# A minibinder against a serine/threonine-protein phosphatase

The target was a serine/threonine-protein phosphatase from Rhabditida, possibly a single domain of it: MSEININDLILRLLNVGQPAKGLTKTVREPEIASLCRKARDIFIAQPSLIEIDPPVRICGDTHGQYGDLLRIFGRGGFPPLANYLFLGDYVDRGHQNLETIILLFCYKVKFPNNFFLLRGNHECANVNRVYGFYEECIRRFNSVHLWQIFQDTFQCMPLTALVGERILCMHGGISPQLKSLQQLREIKRP

The starting design was a 66-residue minibinder: MRRVKLSVLVPTDDPDEVKFEDEWVEVPDEVIENRGSYTINAEGVELDVQFTSPDTNYALVIVIDQ

This is the structural model for those sequences.
Amino acid sequence: MSEININDLILRLLNVGQPAKGLTKTVREPEIASLCRKARDIFIAQPSLIEIDPPVRICGDTHGQYGDLLRIFGRGGFPPLANYLFLGDYVDRGHQNLETIILLFCYKVKFPNNFFLLRGNHECANVNRVYGFYEECIRRFNSVHLWQIFQDTFQCMPLTALVGERILCMHGGISPQLKSLQQLREIKRP
Amino acid sequence: MRRVKLSVLVPTDDPDEVKFEDEWVEVPDEVIENRGSYTINAEGVELDVQFTSPDTNYALVIVIDQ
């Protein structure tokens, strides 16, 4: 189970809105674990300050709203037709957290140099234990282990991106203590 | 109109140090409320921003390369 077919997984994710093809009927926890490990390895291999050449579509919170994520891709082009930078907060509040984060990780694994995901404040165990994601993992997969796998991966996600050598993007605001771009490059993960 | 914050990275007298200043770009309420796209032109870079929530305030920080 250490090898996954990323193309097949993406196709299954794109079909979960159809009756009888719901996520838990077509995707199993070991596949999600394998996906998360592959994504984690990519996040760690890439710097904490991601440098991106335009064009890129910059996207805000999705918060488990899988229908909205699919509309973003439908309007802007499914990867790799457009390059994407998401600024964080993929989980909590919405009701399809797993579909949302799994598809995003699929595209990160498939197109690691054209698809970028920054860590938001909801990609933190203390927050997403409370605001919906933990509950969804238990309710849909009956698995605290699944939730823990996601936390291990979230800890490795980059924090900032520099677009066109000019535009610094991040989920929140800048700390007044930030004095140089090199500080961003040196942030440890996990 | 609502505002998207751009934090501008401005070099100081020390070439190894930078400072941040806030700048705001106005975006029509309808774009944000309808979760649409908006093009922001900043420092010669064209950004295509896809809004996802009307309550989202993300910082985009501009690095002014000297």
């Amino acid at each position: 189970m250490s090898e996954i077919n990323i193309n097949d997984l993406i196709l299954r994710l794109l079909n979960v809105g159809q009756p009888a093809k719901g996520l838990t009927k077509t995707v199993r926890e070991p596949e999600i674990a394998s996906l998360c490990r592959k994504a984690r390895d990519i996040f760690i291999a890439q710097p904490s300050l991601i440098e991106i050449d335009p064009p890129v579509r910059i996207c805000g919170d999705t918060h488990g709203q899988y229908g909205d994520l699919l509309r973003i891709f439908g309007r802007g082009g499914f990867p790799p037709l457009a390059n994407y930078l998401f600024l964080g907060d993929y989980v909590d509040r919405g009701h399809q957290n797993l579909e949302t984060i799994i598809l995003l990780f699929c595209y990160k694994v498939k197109f690691p140099n054209n698809f970028f995901l920054l860590r938001g404040n909801h990609e933190c165990a203390n927050v997403n234990r409370v605001y919906g994601f933990y509950e969804e993992c238990i309710r849909r997969f009956n698995s605290v282990h699944l939730w823990q796998i996601f936390q291990d991966t979230f800890q490795c996600m980059p924090l900032t991106a520099l677009v066109g050598e000019r535009i610094l993007c991040m989920h929140g605001g800048i700390s007044p203590q930030l004095k140089s771009l090199q500080q961003l490059r040196e942030i440890k993960r996990p | 109109m609502r505002r998207v914050k751009l934090s501008v990275l401005v070099p100081t007298d020390d070439p190894d140090e930078v400072k941040f200043e806030d700048e705001w770009v106005e975006v029509p309420d309808e774009v944000i409320e309808n979760r649409g796209s908006y093009t922001i032109n900043a420092e010669g870079v064209e950004l295509d921003v896809q809004f996802t929530s009307p309550d989202t305030n993300y910082a985009l920080v501009i690095v002014i390369d000297q």

The site centred on the target strands bearing Ile58, Val163 and Ile167, together with loops carrying Asp61 and Met170 to Ser180, and helical residues such as Asp68 and Leu181. The binder laid its fourth strand against the target strands, while side chains from its first two strands reached the target's Ile174, Leu178 and Leu181.

All structures and binding changes described here were computed predictions, not experimental observations. Each mutant was made from, and compared with, the best design so far.

## The hydrophobic contacts and the C-terminal loop

The first mutant had methionine in place of Phe20 and glycine in place of Leu47. Phe20 had rested on the target's Ile174 and Leu178, and Leu47 on its Ile58, Val163 and Ile167. The pair was predicted to be strongly deleterious, and no reliable binding arrangement emerged. Disturbing two hydrophobic contacts at once probably removed too much packing, although their contributions could not be separated.

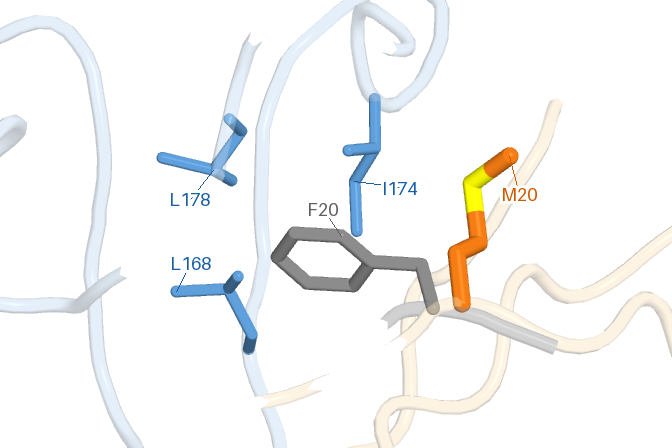
Methionine (orange) in place of Phe20 (gray), with the target's Leu168, Ile174 and Leu178 in blue. In every panel, a dashed line is a polar contact in that particular model; the description keeps to bonds found in a majority of the models.

Next came tyrosine in place of Leu60 and serine in place of Val61, two loop residues that had only grazed the target around Leu168. These changes were predicted to improve binding, and both were kept. Tyr60 made a backbone hydrogen bond with the target's Met170 and lay against its His171, Gly172 and Gly173. Ser61 touched the target's Cys169 and bonded to its backbone at Leu168 and Met170. The pair apparently suited this stretch, where glycines can admit a flat ring and backbone groups can engage a hydroxyl.

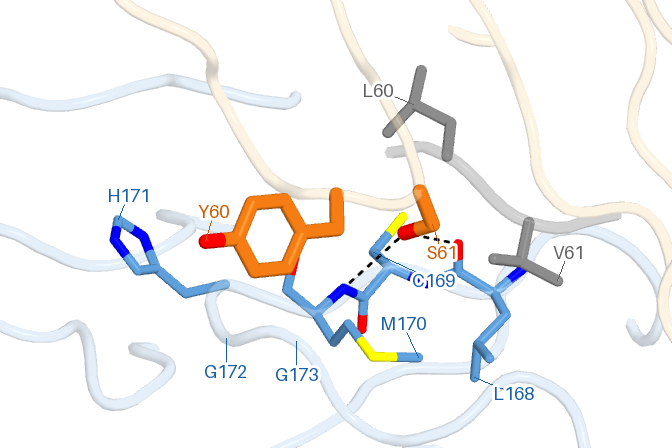
Tyrosine and serine in place of Leu60 and Val61, beside the target's Leu168 to Gly173, with the old binder laid onto the new pose.

Alanine was then put in place of Ser7, which by now shared a backbone hydrogen bond with the target's Leu168. The change was predicted to be beneficial and was carried forward. That bond persisted, and the binder's Ser61 gained a backbone bond with the target's Met170. A methyl group may have suited these nonpolar surroundings better than a hydroxyl.

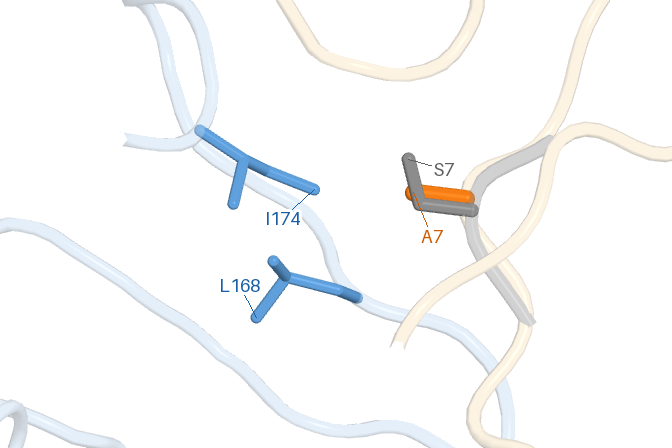
Alanine in place of Ser7, near the target's Leu168 and Ile174.

Another mutant combined tyrosine in place of Phe20 with aspartate in place of Ala59. Phe20 had contacted the target's Leu168, Ile174 and Leu178, while the Ala59 backbone bonded to its His171. The combination was predicted to impair binding severely. Tyr20 retained only Ile174 and Asp59 had no stable partner, though the binder's Asp16 gained bonds elsewhere. Either a hydroxyl among hydrophobic residues or an unpaired charge could have been responsible.

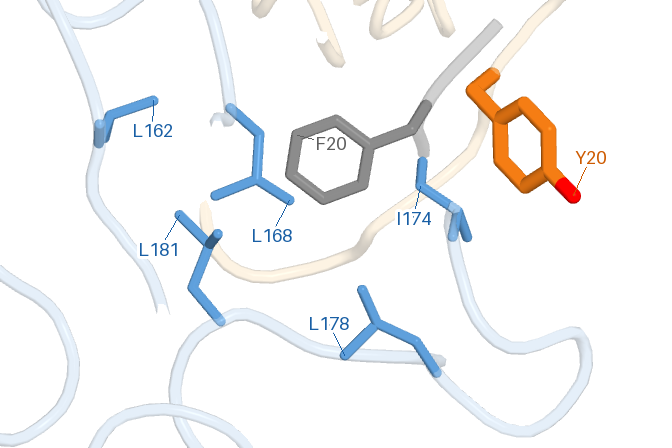
Tyrosine in place of Phe20, among the target's Leu168, Ile174 and Leu178.

## The fourth strand

Phenylalanine in place of Leu47 was paired with serine in place of Thr52. The leucine had sat against the target's Ile58, Val163 and Ile167, and the threonine against its Gly60 and Asp61. This mutant was predicted to be deleterious. Phe47 lost Val163, and Ser52 kept only a hydrogen bond to the Asp61 backbone, suggesting a poorer fit at one or both positions.

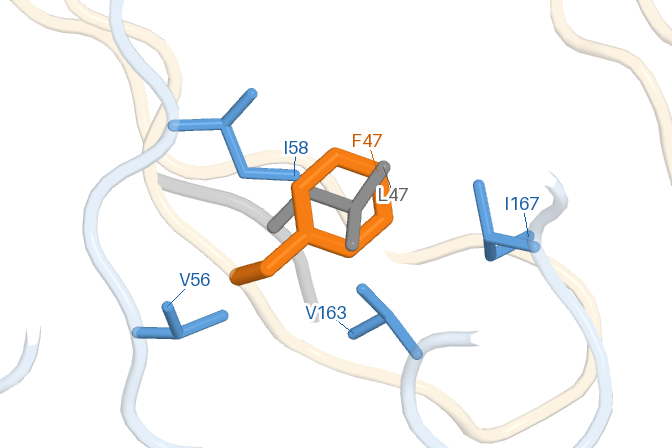
Phenylalanine in place of Leu47, with the target's Val56, Ile58, Val163 and Ile167.

Tryptophan in place of Val8 accompanied glutamate in place of Asp48. Val8 had touched the target's Ile167, while Asp48 formed a salt bridge with its Arg57 and a backbone bond with its Ile58. Binding was predicted to be greatly impaired, and the binder could not be placed with confidence. Since the charge was conserved, the bulkier ring or the longer acid seemed the likelier problem.

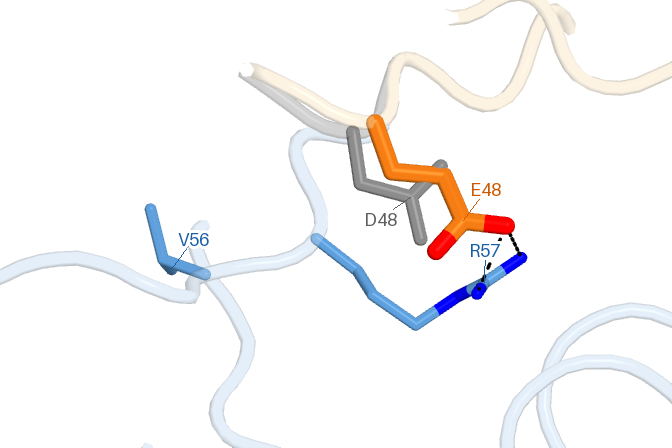
Glutamate in place of Asp48, beside the target's Val56 and Arg57.

## The flanking loops and the first strand

Alanine in place of Ser37, which had brushed the target's Arg57, came with asparagine in place of Ala59, whose backbone had bonded to its His171. Together they were predicted to be neutral, and neither was retained. Ala37 remained peripheral and Asn59 leaned on His171, while the binder's Tyr60 lost its backbone bond to that histidine. Gains and losses may have cancelled.

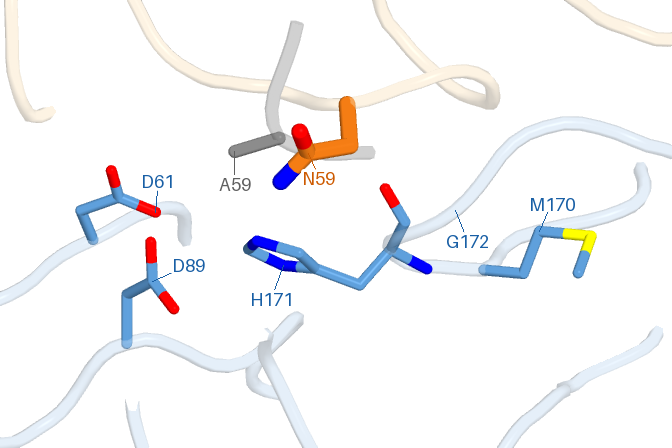
Asparagine in place of Ala59, near the target's Met170, His171 and Gly172.

The following mutant carried methionine in place of Leu6, which had no lasting target contact, and tyrosine in place of Glu17, which had skimmed the target's Lys179. It was predicted to impair binding. The binder adopted a different pose, with Tyr17 against the target's Leu162, Arg166 and Leu181 and Met6 still unengaged. The new contacts perhaps came at the expense of a better overall arrangement.

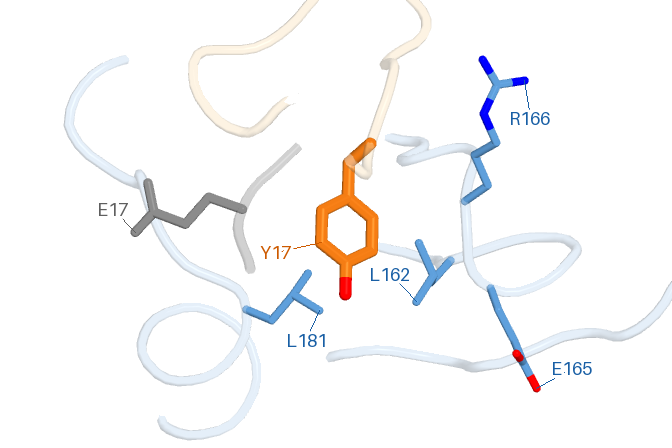
Tyrosine in place of Glu17, near the target's Leu162, Arg166 and Leu181, with the old binder laid onto the new pose.

Proline in place of the same noncontacting Leu6 was predicted to be highly deleterious. Pro6 made no steady contact either, but the binder's Val45, Tyr60 and Ser61 each lost an interaction. Proline lacks an amide hydrogen and restricts the backbone, so it probably distorted the first strand and, indirectly, the interface.

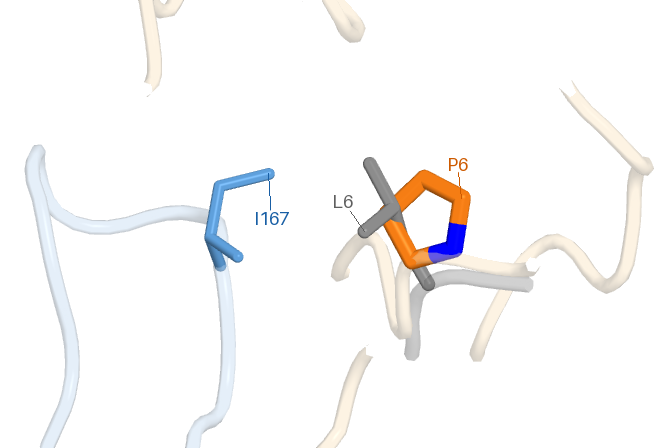
Proline in place of Leu6, with the target's Ile167.

Tyrosine in place of Ser61 replaced a residue bonded to the target's backbone at Leu168 and Met170. The predicted effect was deleterious. Tyr61 made only glancing contact with the target's Met170, Gly172 and Gly173, and those bonds disappeared. Its hydroxyl presumably projected too far to substitute for that of serine.

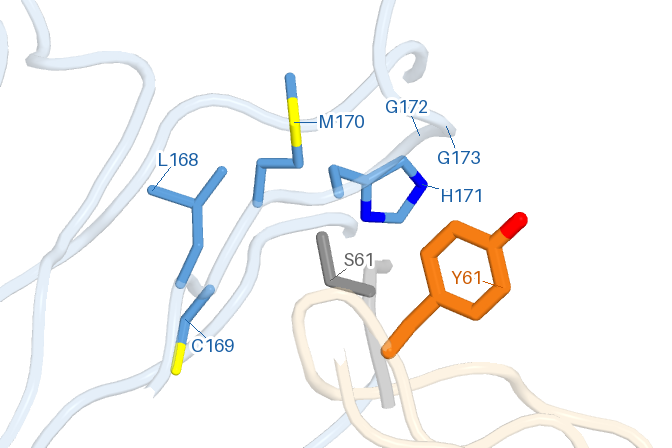
Tyrosine in place of Ser61, along the target's Leu168 to Gly173.

## The helical edge

Valine was introduced in place of Arg35, which had formed a salt bridge with the target's Asp68 while lying near its positively charged Arg71. This was predicted to impair binding. Val35 kept only a backbone bond to the target's Arg75, suggesting that the salt bridge had outweighed any repulsion.

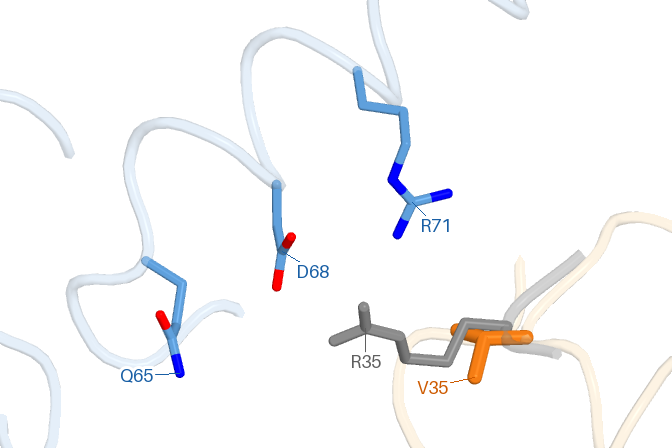
Valine in place of Arg35, near the target's Gln65, Asp68 and Arg71.

Lysine in place of that same Arg35 was combined with leucine in place of Tyr58, which had scarcely reached the target's His171. Predicted to be beneficial, both changes entered the best design so far. Lys35 preserved the salt bridge without the close approach to Arg71, Leu58 settled on the target's Gly60 and Leu87, and the binder's Gln50 gained a backbone bond with that glycine. Reduced repulsion, better packing or both could have explained the gain.

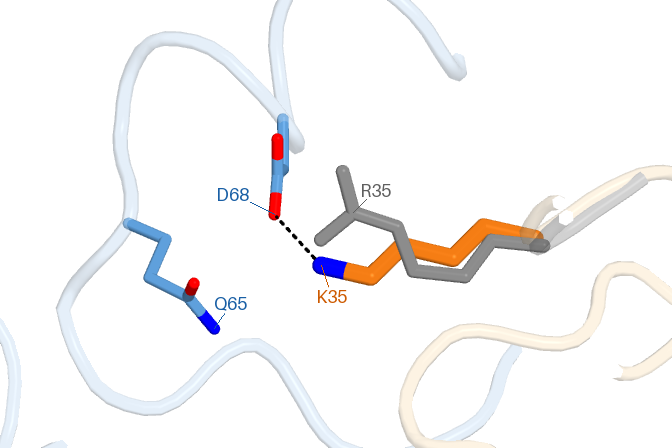
Lysine in place of Arg35, with the target's Gln65 and Asp68.

## The hydrophobic patches and the target's Asp61 loop

Isoleucine in place of Leu47 reshaped the side chain facing the target's Ile58, Val163 and Ile167. The change was predicted to be deleterious. Ile47 touched the same residues, but the binder's Val8 and Val45 lost contacts with the target's Ile167 and Pro54, respectively. The local contacts did not explain the result, though branching nearer the backbone may have shifted the strand.

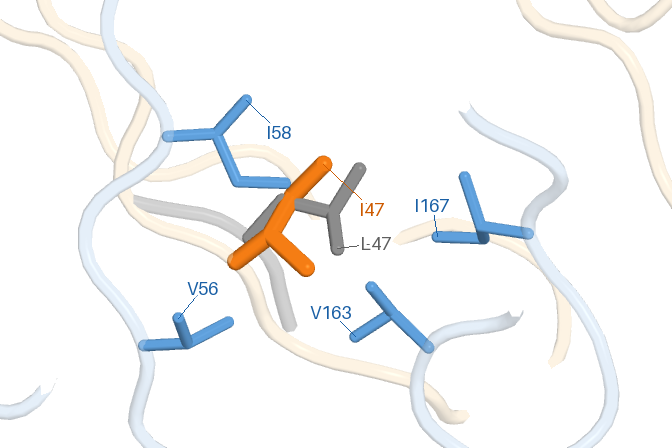
Isoleucine in place of Leu47, with the target's Val56, Ile58, Val163 and Ile167.

Threonine in place of Glu17 was joined by tyrosine in place of Phe20. Glu17 had lightly touched the target's Lys179, and Phe20 had lain on its Leu168 and Leu178. The pair was predicted to impair binding greatly. Thr17 stayed marginal, whereas Tyr20 exchanged Leu168 for the target's Ile174. Both Tyr20 mutants thus fared badly, suggesting that this patch disfavored the hydroxyl, although that change was never tested alone.

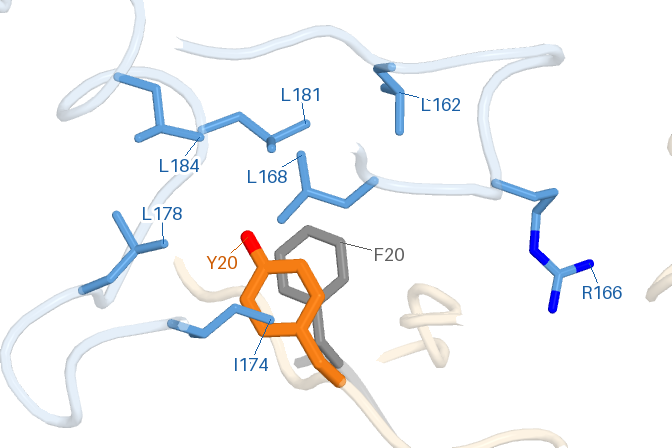
Tyrosine in place of Phe20, near the target's Leu162, Leu168, Ile174 and Leu178.

Tyrosine in place of Val49, which had just reached the target's Ile58, was tested with phenylalanine in place of the binder's Leu58, which had covered the target's Gly60 and Leu87. A strongly deleterious effect was predicted. Tyr49 pressed against Ile58 and Phe58 met the target's Arg93, but the pose shifted and the binder's first strand lost contacts. The larger rings may have pushed the binder out of alignment.

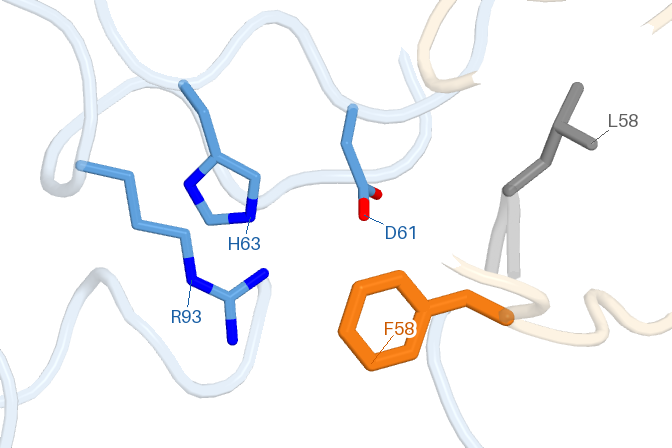
Phenylalanine in place of Leu58, near the target's Asp61, His63 and Arg93, with the old binder laid onto the new pose.

Valine was put in place of Ser53, a hydrogen-bond partner of the target's Asp61. It was predicted to impair binding severely. Val53 hardly met the aspartate, and the binder's Ala7, Val45 and Gln50 also lost interactions. The serine hydroxyl had probably anchored this loop to the carboxylate, which a nonpolar side chain could not do.

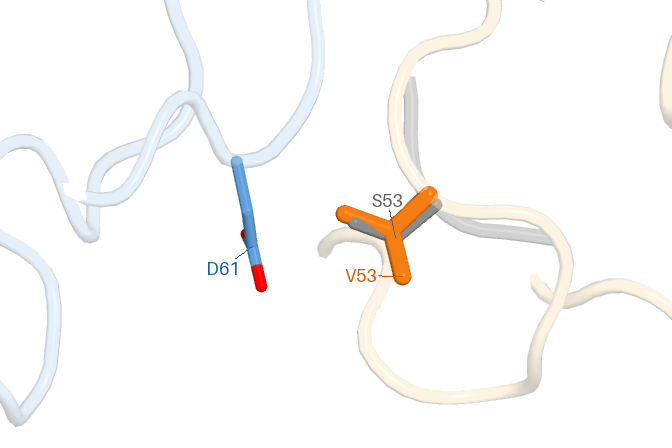
Valine in place of Ser53, beside the target's Asp61.

## The interface as a whole

The best design overall carried Ala7, Lys35, Leu58, Tyr60 and Ser61, and was predicted to bind far better than the start, through a confidently modelled interface. Its sequence was: MRRVKLAVLVPTDDPDEVKFEDEWVEVPDEVIENKGSYTINAEGVELDVQFTSPDTNLAYSIVIDQ

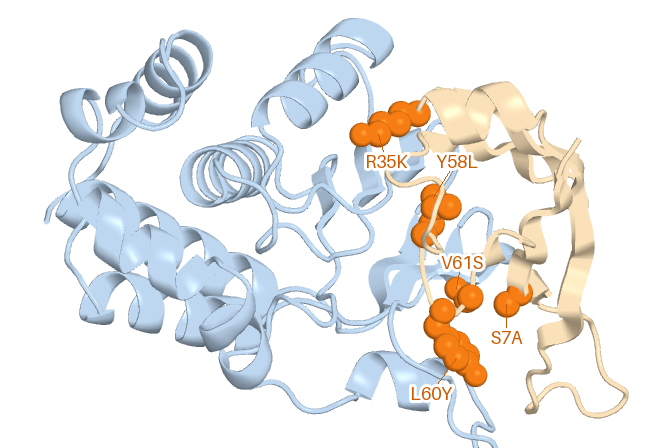
The final complex, with the target pale blue, the binder pale orange and the side chains that differ from the start as orange spheres.

The predictions favored a binder that paired its backbone with the target's, through Ala7, Leu9, Asp48, Gln50, Tyr60 and Ser61, and supported this with closely fitted nonpolar side chains. These were alanine at binder position 7, phenylalanine at 20, valine at 45 and leucine at 47 and 58, with a tyrosine ring at 60 over the target's glycines. Several of these preferences rested on paired changes, and Val45 was never varied.

Among polar groups, the predictions favored small hydroxyl side chains at binder positions 52, 53 and 61, a positive charge at 35 facing the target's Asp68, and aspartate at 48 facing its Arg57. They disfavored proline at 6, replacement of Leu47, loss of the charge at 35 or the serines at 53 and 61, and mutants carrying tyrosine at 20 or enlarged side chains at 8, 49 and 58.